A tryptophan stands out in this site on a YbaK/aminoacyl-tRNA synthetase-associated domain-containing protein from Chloroflexota, offering its broad ring to a 66-residue minibinder that docks through its second and third helices. Every structure and every effect on binding here is computed, not measured.

The target sequence: MHPHDPSLDLPPAALALERFGISYRLFRHPGPVNSLEQAARERGQRPEQVVRSILFRFGGGRFAMVLVAGSAQVDWKKLRHHLGQSRCTMATPEEVLAVTSYPIGAVSPLGVPASLPIYIDEAVLAEQEVSIGSGVRGVAVILQSADLLRALPGAEVGVFRQFASLM

The starting binder: SEEEALKALKEEIIYQIEVKGATAEEATEMFKFIRDLLYNGSFDRKSQEIIEQMLNYLRDFLLYNY

Predicted structure:
């Protein structure tokens, strides 16, 4: 009998963390989440601690994932120039699923193919504790940002967020 | 103008989400339309930024409702 077998109930991101021996906790939202502010509040966090994992599409069917904190928007021009690309856009929900095996609304940087480049905006690491997607809608993984970085050894840290308001 | 048309489209998307209560499926179709618009079109920098704002808005909605 396995009423509490963690491996049978673990979201994919948590399974990845178990393989690194990294401490984390899961947070399950009681219902739909309609905003960053609501998500943060329910998790007991500030919005800046909620990490968004955004998949971008480039030419030639290439993709990359960018991690940004809170309400920060990715600097699309800087990103494509950093990658030497003339075009970029966000991946569609279908592309997200195909590339990461995660549905939109549950995307995590953990457990994705090793060939997928991951870029971490430095503001993510400025927070001691952060939350990320788990691979399961409505469930977040909460862990130390240093441990997140350790779990993503191929990731590149830099400045990928916009600083100026667009308007 | 192109910029004015895109701003109007952005406001319509926000209206559909925040007032009319668009479903996640409806928001996904809006996202795909706007992504294809950006990818297939040739827009100046200001217009491109407005399109990116629409995509970011739709993605954030889908992230927390899907």
């Amino acid at each position: 009998m396995h009423p509490h077998d963690p491996s049978l109930d673990l979201p994919p991101a948590a399974l990845a963390l178990e393989r690194f021996g990294i401490s984390y906790r899961l947070f399950r939202h009681p219902g739909p989440v309609n905003s960053l502010e609501q998500a943060a509040r329910e998790r007991g966090q500030r919005p800046e601690q909620v990490v968004r994992s955004i998949l971008f599409r480039f030419g030639g069917g290439r993709f990359a994932m960018v991690l940004v904190a809170g309400s920060a928007q990715v600097d699309w021009k800087k990103l494509r120039h950093h990658l030497g690309q003339s075009r970029c856009t966000m991946a569609t929900p279908e592309e997200v699923l195909a590339v990461t095996s995660y549905p939109i609304g549950a995307v995590s940087p953990l457990g994705v193919p090793a060939s997928l480049p991951i870029y971490i905006d430095e503001a993510v690491l400025a927070e001691q504790e952060v939350s990320i997607g788990s691979g399961v809608r409505g469930v977040a993984v909460i862990l130390q940002s240093a441990d997140l970085l350790r779990a993503l050894p191929g990731a590149e840290v830099g400045v990928f967020r916009q600083f100026a308001s667009l308007m | 103008s192109e910029e004015e048309a895109l701003k109007a489209l952005k406001e319509e998307i926000i209206y559909q989400i925040e007032v009319k209560g668009a479903t996640a499926e409806e928001a996904t179709e809006m996202f795909k339309f706007i992504r294809d618009l950006l990818y297939n079109g040739s827009f100046d920098r200001k217009s491109q930024e407005i399109i990116e704002q629409m995509l970011n808005y739709l993605r954030d909605f889908l992230l927390y409702n899907y």

Each trial mutates the template, the best binder so far, and is compared with it. Mutations carry forward only when they improve on it.

What does L38F+Y64L do, when binder Leu38 rests on target Trp76 and binder Tyr64 covers target Val33 through Leu36? The pair is predicted to destabilize the complex. No reliable pose emerges, so crowding at 38 and the loss of a broad ring at 64 are both only possible explanations.

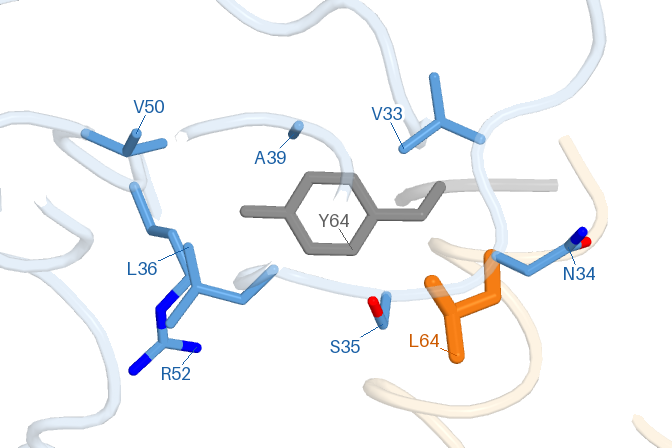
Y64L near target Val33 through Leu36, with the old side chain gray, the new one orange and target residues blue. Only one of the repeated predictions is pictured each time, with dashes for its possible hydrogen bonds; the discussion ignores those that don't recur across predictions.

Binder Phe31 lies against target Met90, Ala91 and Thr92, so how does F31R fare? It is disfavored by the calculation. The binder's placement becomes uncertain, plausibly because a flexible, charged side chain replaces a ring on a largely nonpolar patch.

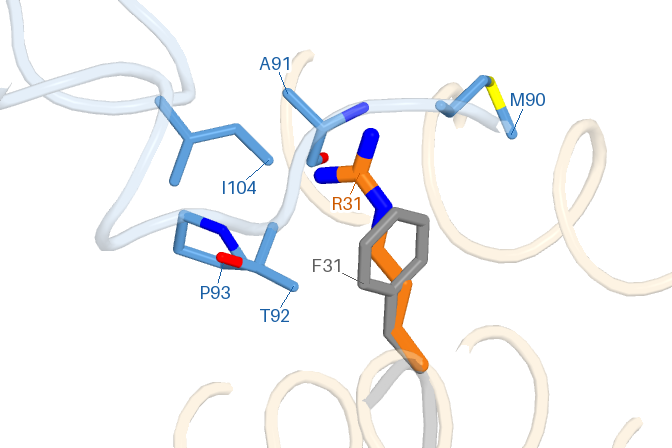
F31R, laid onto the template's pose, near target Met90 through Pro93.

What about N65T, where binder Asn65 only grazes target Val33 and Asn34? Predicted binding is essentially unchanged. Thr65 finds no lasting partner, and although a few contacts shift elsewhere, this edge position seems to contribute little.

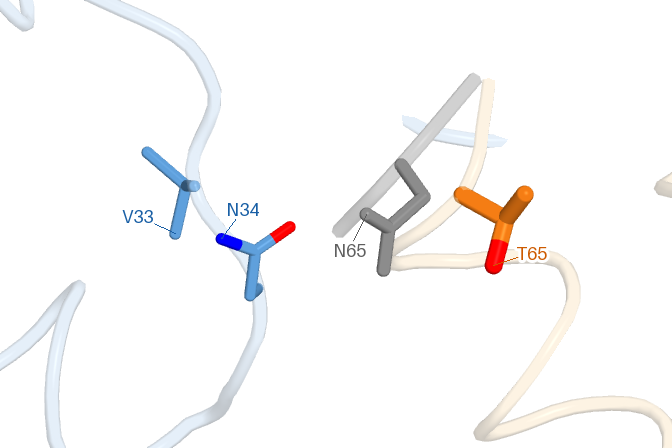
N65T beside target Val33 and Asn34.

What happens with L63Q, given that binder Leu63 sits against target Gly105? The variant is predicted to bind more weakly. It has no dependable pose, but an amide may be a poor substitute for leucine as a cover for the glycine backbone.

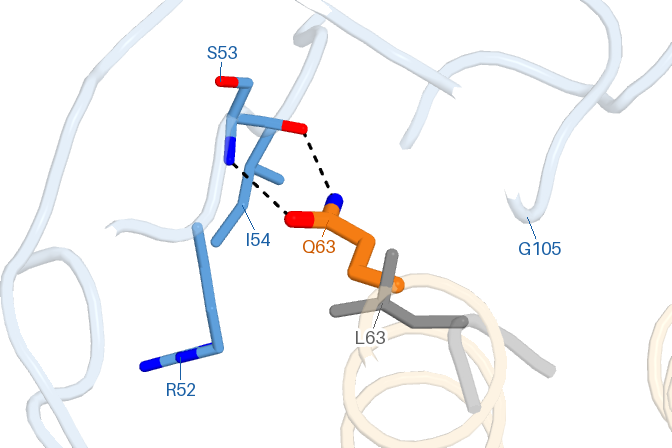
L63Q near target Arg52, Ile54 and Gly105.

How does R35I+L55Y compare? Binder Arg35 touches target Thr89 and Thr92 and forms a salt bridge with Glu95, despite the nearby positive charge of target Arg57, while binder Leu55 meets target Trp76. By the model, this variant is less likely to bind. With its pose unresolved, either the missing charge or extra bulk beside the tryptophan could be responsible.

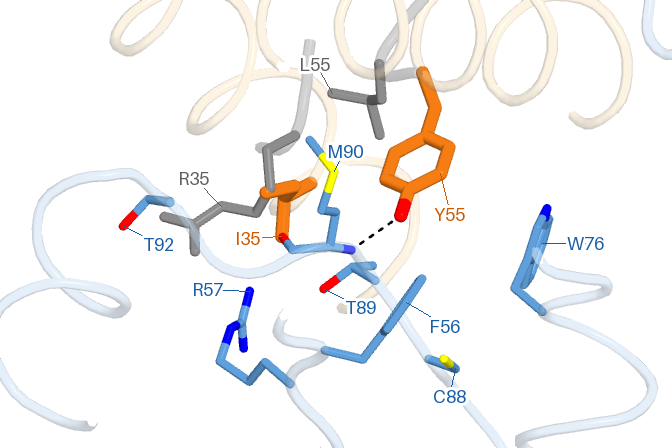
R35I+L55Y among target Arg57, Trp76, Thr89 and Thr92.

Binder Leu62 just brushes target Ile104, so what follows from L62F? The calculation disfavors it. The binder cannot be placed with confidence, and the slight original contact does not explain why.

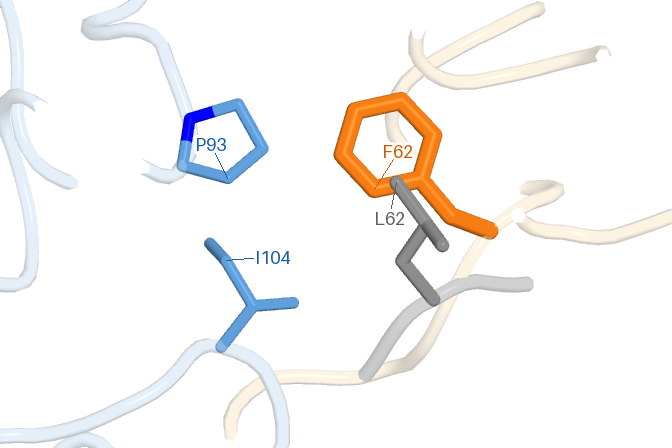
L62F beside target Pro93 and Ile104.

What if R35Y+L38Y replaces the binder's partners for target Glu95 and Trp76, respectively? Weaker binding is predicted. No clear arrangement results; the rings may fit poorly, and tyrosine cannot supply arginine's charge.

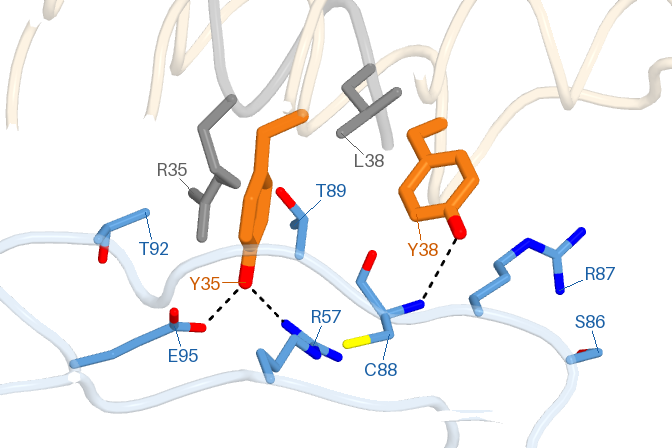
R35Y+L38Y near target Arg87, Thr89 and Glu95.

And Y39E+R45E, where binder Tyr39 makes a backbone hydrogen bond to target Arg87 and binder Arg45 has no regular partner? This pair is predicted to stabilize the complex greatly, and it becomes the template. Glu39 keeps the backbone bond and adds a salt bridge to target Arg57, while Glu45 pairs with target Lys77. Binder Glu52 also gains a bridge to target Arg80, and binder Leu38 engages target Arg87 and Thr89. Acidic side chains probably suit this basic flank, though neither mutation is tested alone.

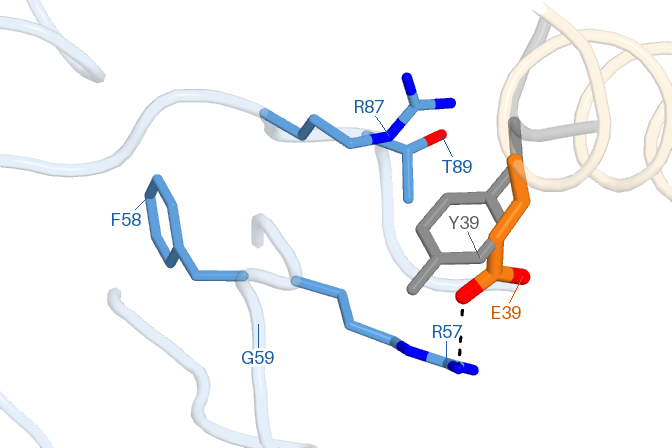
Y39E near target Arg57, Arg87 and Thr89.

Where does E52V+L63Y lead, with binder Glu52 touching target Trp76 and Arg80, and binder Leu63 on target Gly105? It is predicted to destabilize the complex. The new residues still reach Trp76 and Gly105, but the salt bridge is gone. That loss or the greater bulk at 63 might matter; the trial cannot separate them.

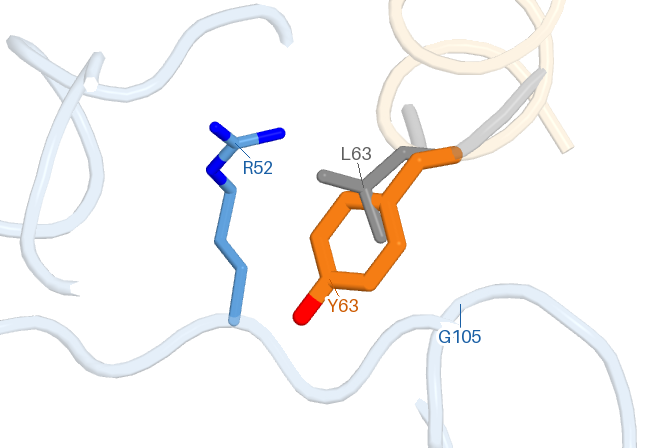
L63Y beside target Arg52 and Gly105.

What comes of L38T+Y66S? Binder Leu38 contacts target Arg87 and Thr89, while binder Tyr66 lies on target Pro93 and Ile104 and makes a backbone hydrogen bond to Arg137. The variant is predicted to bind more tightly and takes over as the template. Thr38 retains a backbone bond to Arg87 and hydrogen-bonds to Thr89, whereas Ser66 scarcely reaches the target and binder Asn56 loses a hydrogen bond to target Trp76. The new polar contact may outweigh these losses, but the credit belongs to the pair.

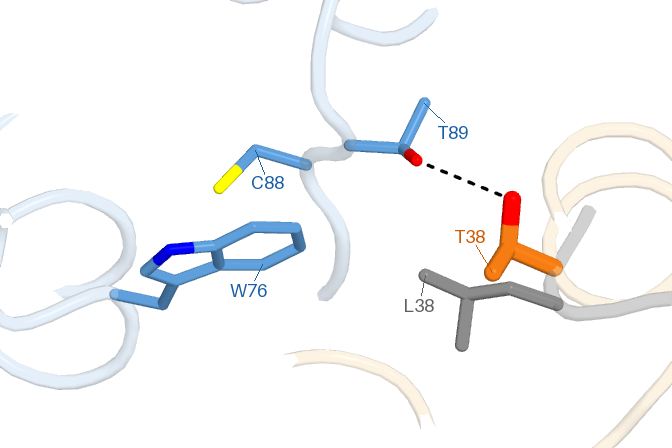
L38T near target Trp76, Cys88 and Thr89.

How does this template take R35Y+E52D? Binder Arg35 pairs with target Glu95 and now hydrogen-bonds to the backbone of Met90, and binder Glu52 leans on target Trp76. The calculation strongly disfavors the change. No trustworthy pose remains, and losing arginine's network is a plausible cause, though the shorter acid may contribute.

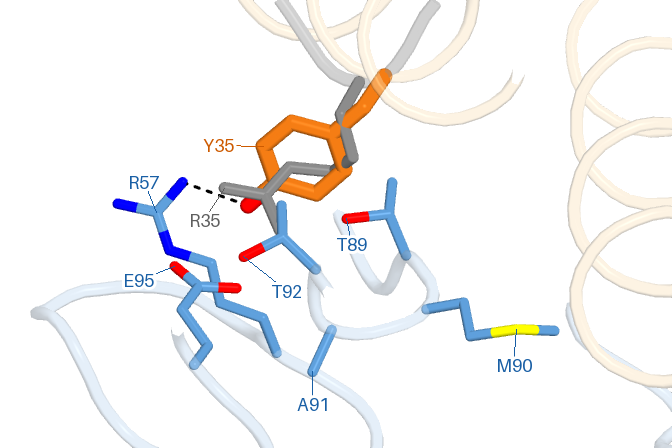
R35Y near target Arg57, Met90 and Glu95.

What of R35K+E45Q, which alters that same arginine along with binder Glu45, here only skimming target Lys77? By the model, binding is much less likely. The geometry is uncertain, but lysine may be unable to reproduce arginine's spread of hydrogen bonds, and neutralizing position 45 could add to the cost.

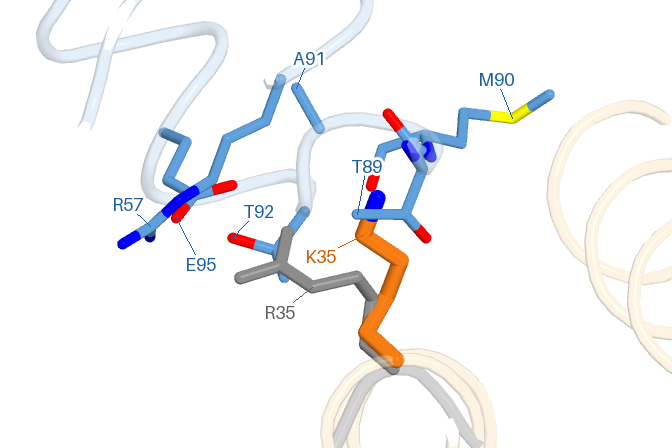
R35K, laid onto the template's pose, near target Met90, Thr92 and Glu95.

Binder Glu39 lightly contacts target Arg57, Arg87 and Thr89 in this template, and binder Leu55 meets target Trp76, so what does E39T+L55I do? It is predicted to weaken binding. Thr39 makes a backbone bond to Arg87 and Ile55 reaches target Met90 as well as Trp76, but binder Arg35 slips off target Thr92. Two beta-branched residues may sit less comfortably in the helices.

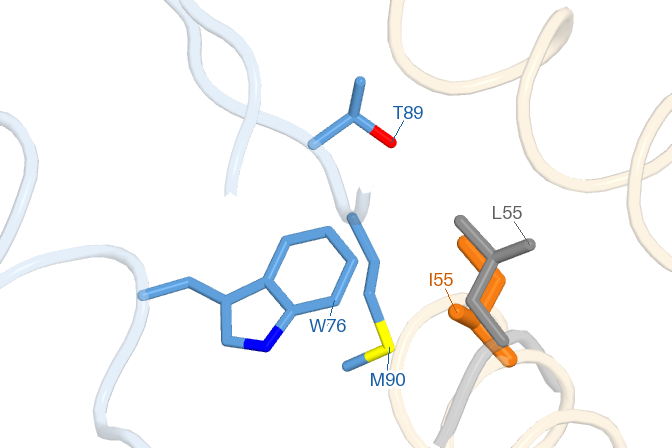
L55I near target Trp76, Thr89 and Met90.

What happens when R35K+E52D keeps both charges but reshapes the binder's partners for target Glu95 and Trp76? The complex is predicted to be greatly destabilized. There is no settled pose to inspect, yet the result suggests that reach or shape matters at one or both positions.

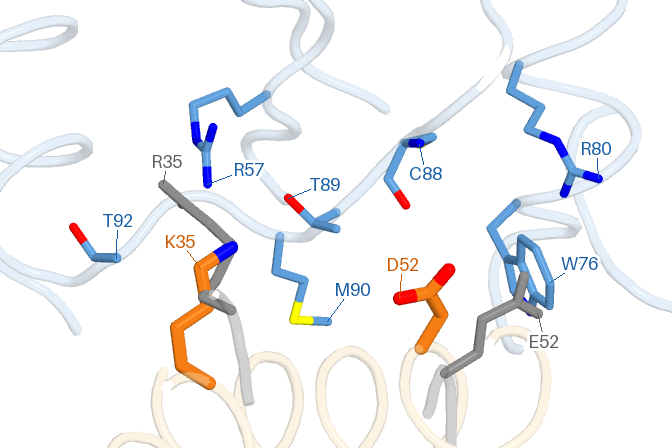
R35K+E52D among target Arg57, Trp76, Arg80 and Met90.

How about R59H? Binder Arg59 lies against target Ile54 and Met90, hydrogen-bonds to the backbone of target Ser53, and sits close to target Arg52. The mutation is favored by the calculation and joins the template. His59 keeps both nonpolar contacts and gives up the hydrogen bond, so relief of repulsion from Arg52 is the likely benefit.

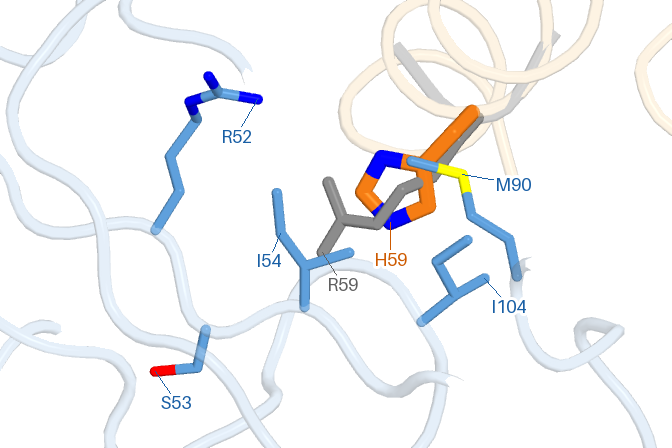
R59H near target Arg52, Ser53, Ile54 and Met90.

What does E52R+L62I bring, when binder Glu52 contacts target Trp76 and Arg80, and binder Leu62 grazes target Pro93 and Ile104? The variant is predicted to bind more weakly. The new arginine stays on Trp76 and hydrogen-bonds to target Gln73, and Ile62 meets both its neighbors more fully. However, binder Lys32, Glu39 and Asn56 lose contacts with target Thr92, Arg87 and Gln73, respectively, perhaps reflecting a shift across the interface.

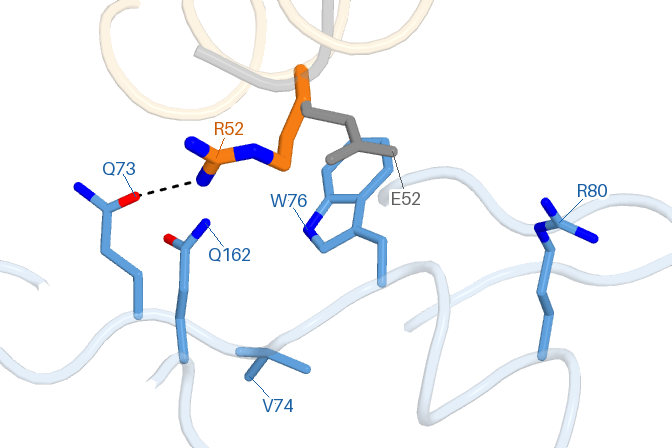
E52R near target Gln73, Trp76 and Arg80.

Binder Glu39 now holds target Arg87 through a backbone hydrogen bond, so how does E39Q fare? The calculation has no real preference, and the template stays. Gln39 preserves that bond, although binder Lys32 leaves target Thr92. Negative charge at 39 appears dispensable here.

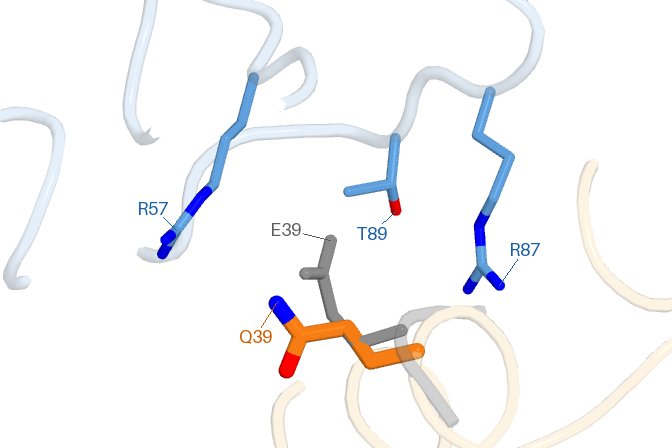
E39Q near target Arg57, Arg87 and Thr89.

What results from E45L+L62A, with binder Glu45 bridging to target Lys77 and binder Leu62 at the fringe of target Pro93 and Ile104? Far weaker binding is predicted. Leu45 has no stable partner, Ala62 only brushes Ile104, and binder Glu52 loses its bridge to target Arg80. Lost charge pairing could explain this, as could a structural role for Leu62.

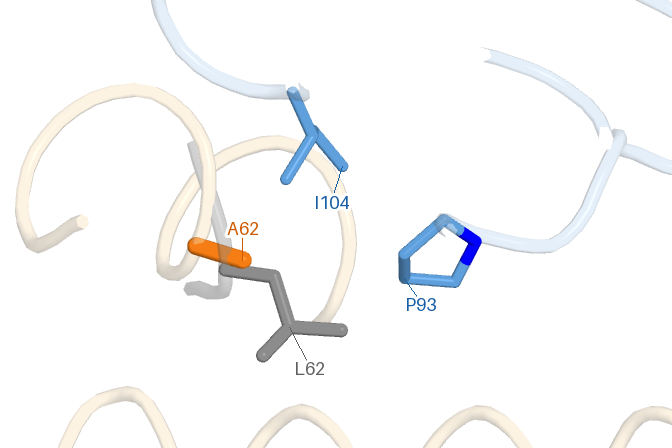
L62A beside target Pro93 and Ile104.

And E52K, which reverses the binder's charge beside target Trp76 and Arg80? Predicted binding stays about level, so Glu52 is retained. Lys52 still lies along Trp76 and hydrogen-bonds to target Gln162 and the backbone of Val74, while other contacts come and go. These bonds may compensate for the missing salt bridge.

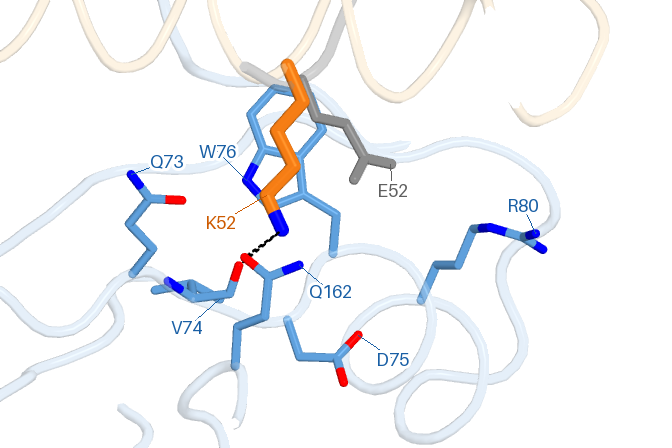
E52K near target Val74, Trp76, Arg80 and Gln162.

The best design carries L38T+Y39E+R45E+R59H+Y66S. It has a confidently modelled interface and is predicted to bind far more tightly than the start.

Its sequence: SEEEALKALKEEIIYQIEVKGATAEEATEMFKFIRDLTENGSFDEKSQEIIEQMLNYLHDFLLYNS

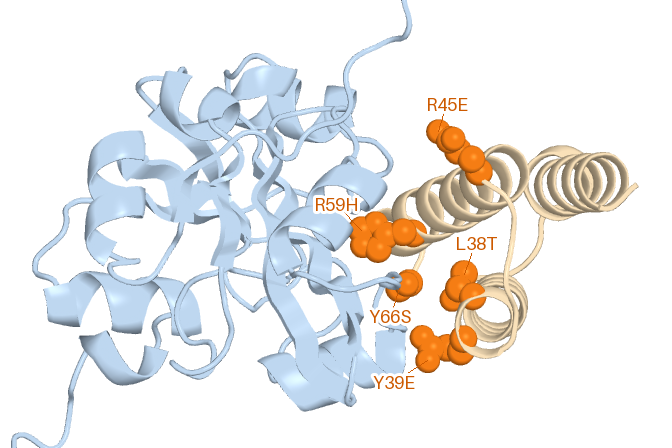
The final complex, with the target pale blue, the binder pale orange and side chains that differ from the start as orange spheres.

What, then, does this target want? On the binder's second helix, the predictions favor an aromatic Phe31 against target Met90 through Pro93, with binder Lys32 and Arg35 facing target Glu94 and Glu95. Every variant lacking Arg35 is disfavored, though each has a second mutation. A small hydrogen-bonding residue appears to suit binder position 38, and either glutamate or glutamine serves at 39.

On the third helix, they favor an acid at 45 facing target Lys77, a long glutamate or lysine at 52 and leucine at 55 against target Trp76, and histidine at 59 over target Ile54 and Met90. Binder Asp60 pairs with target Arg52, binder Tyr64 covers target Val33 through Leu36, and leucines remain preferred at binder positions 62 and 63 despite their sparse contacts. The predictions argue against arginine at binder positions 31 and 59, phenylalanine at 62 and glutamine at 63, and against assuming that two side chains of the same charge are interchangeable.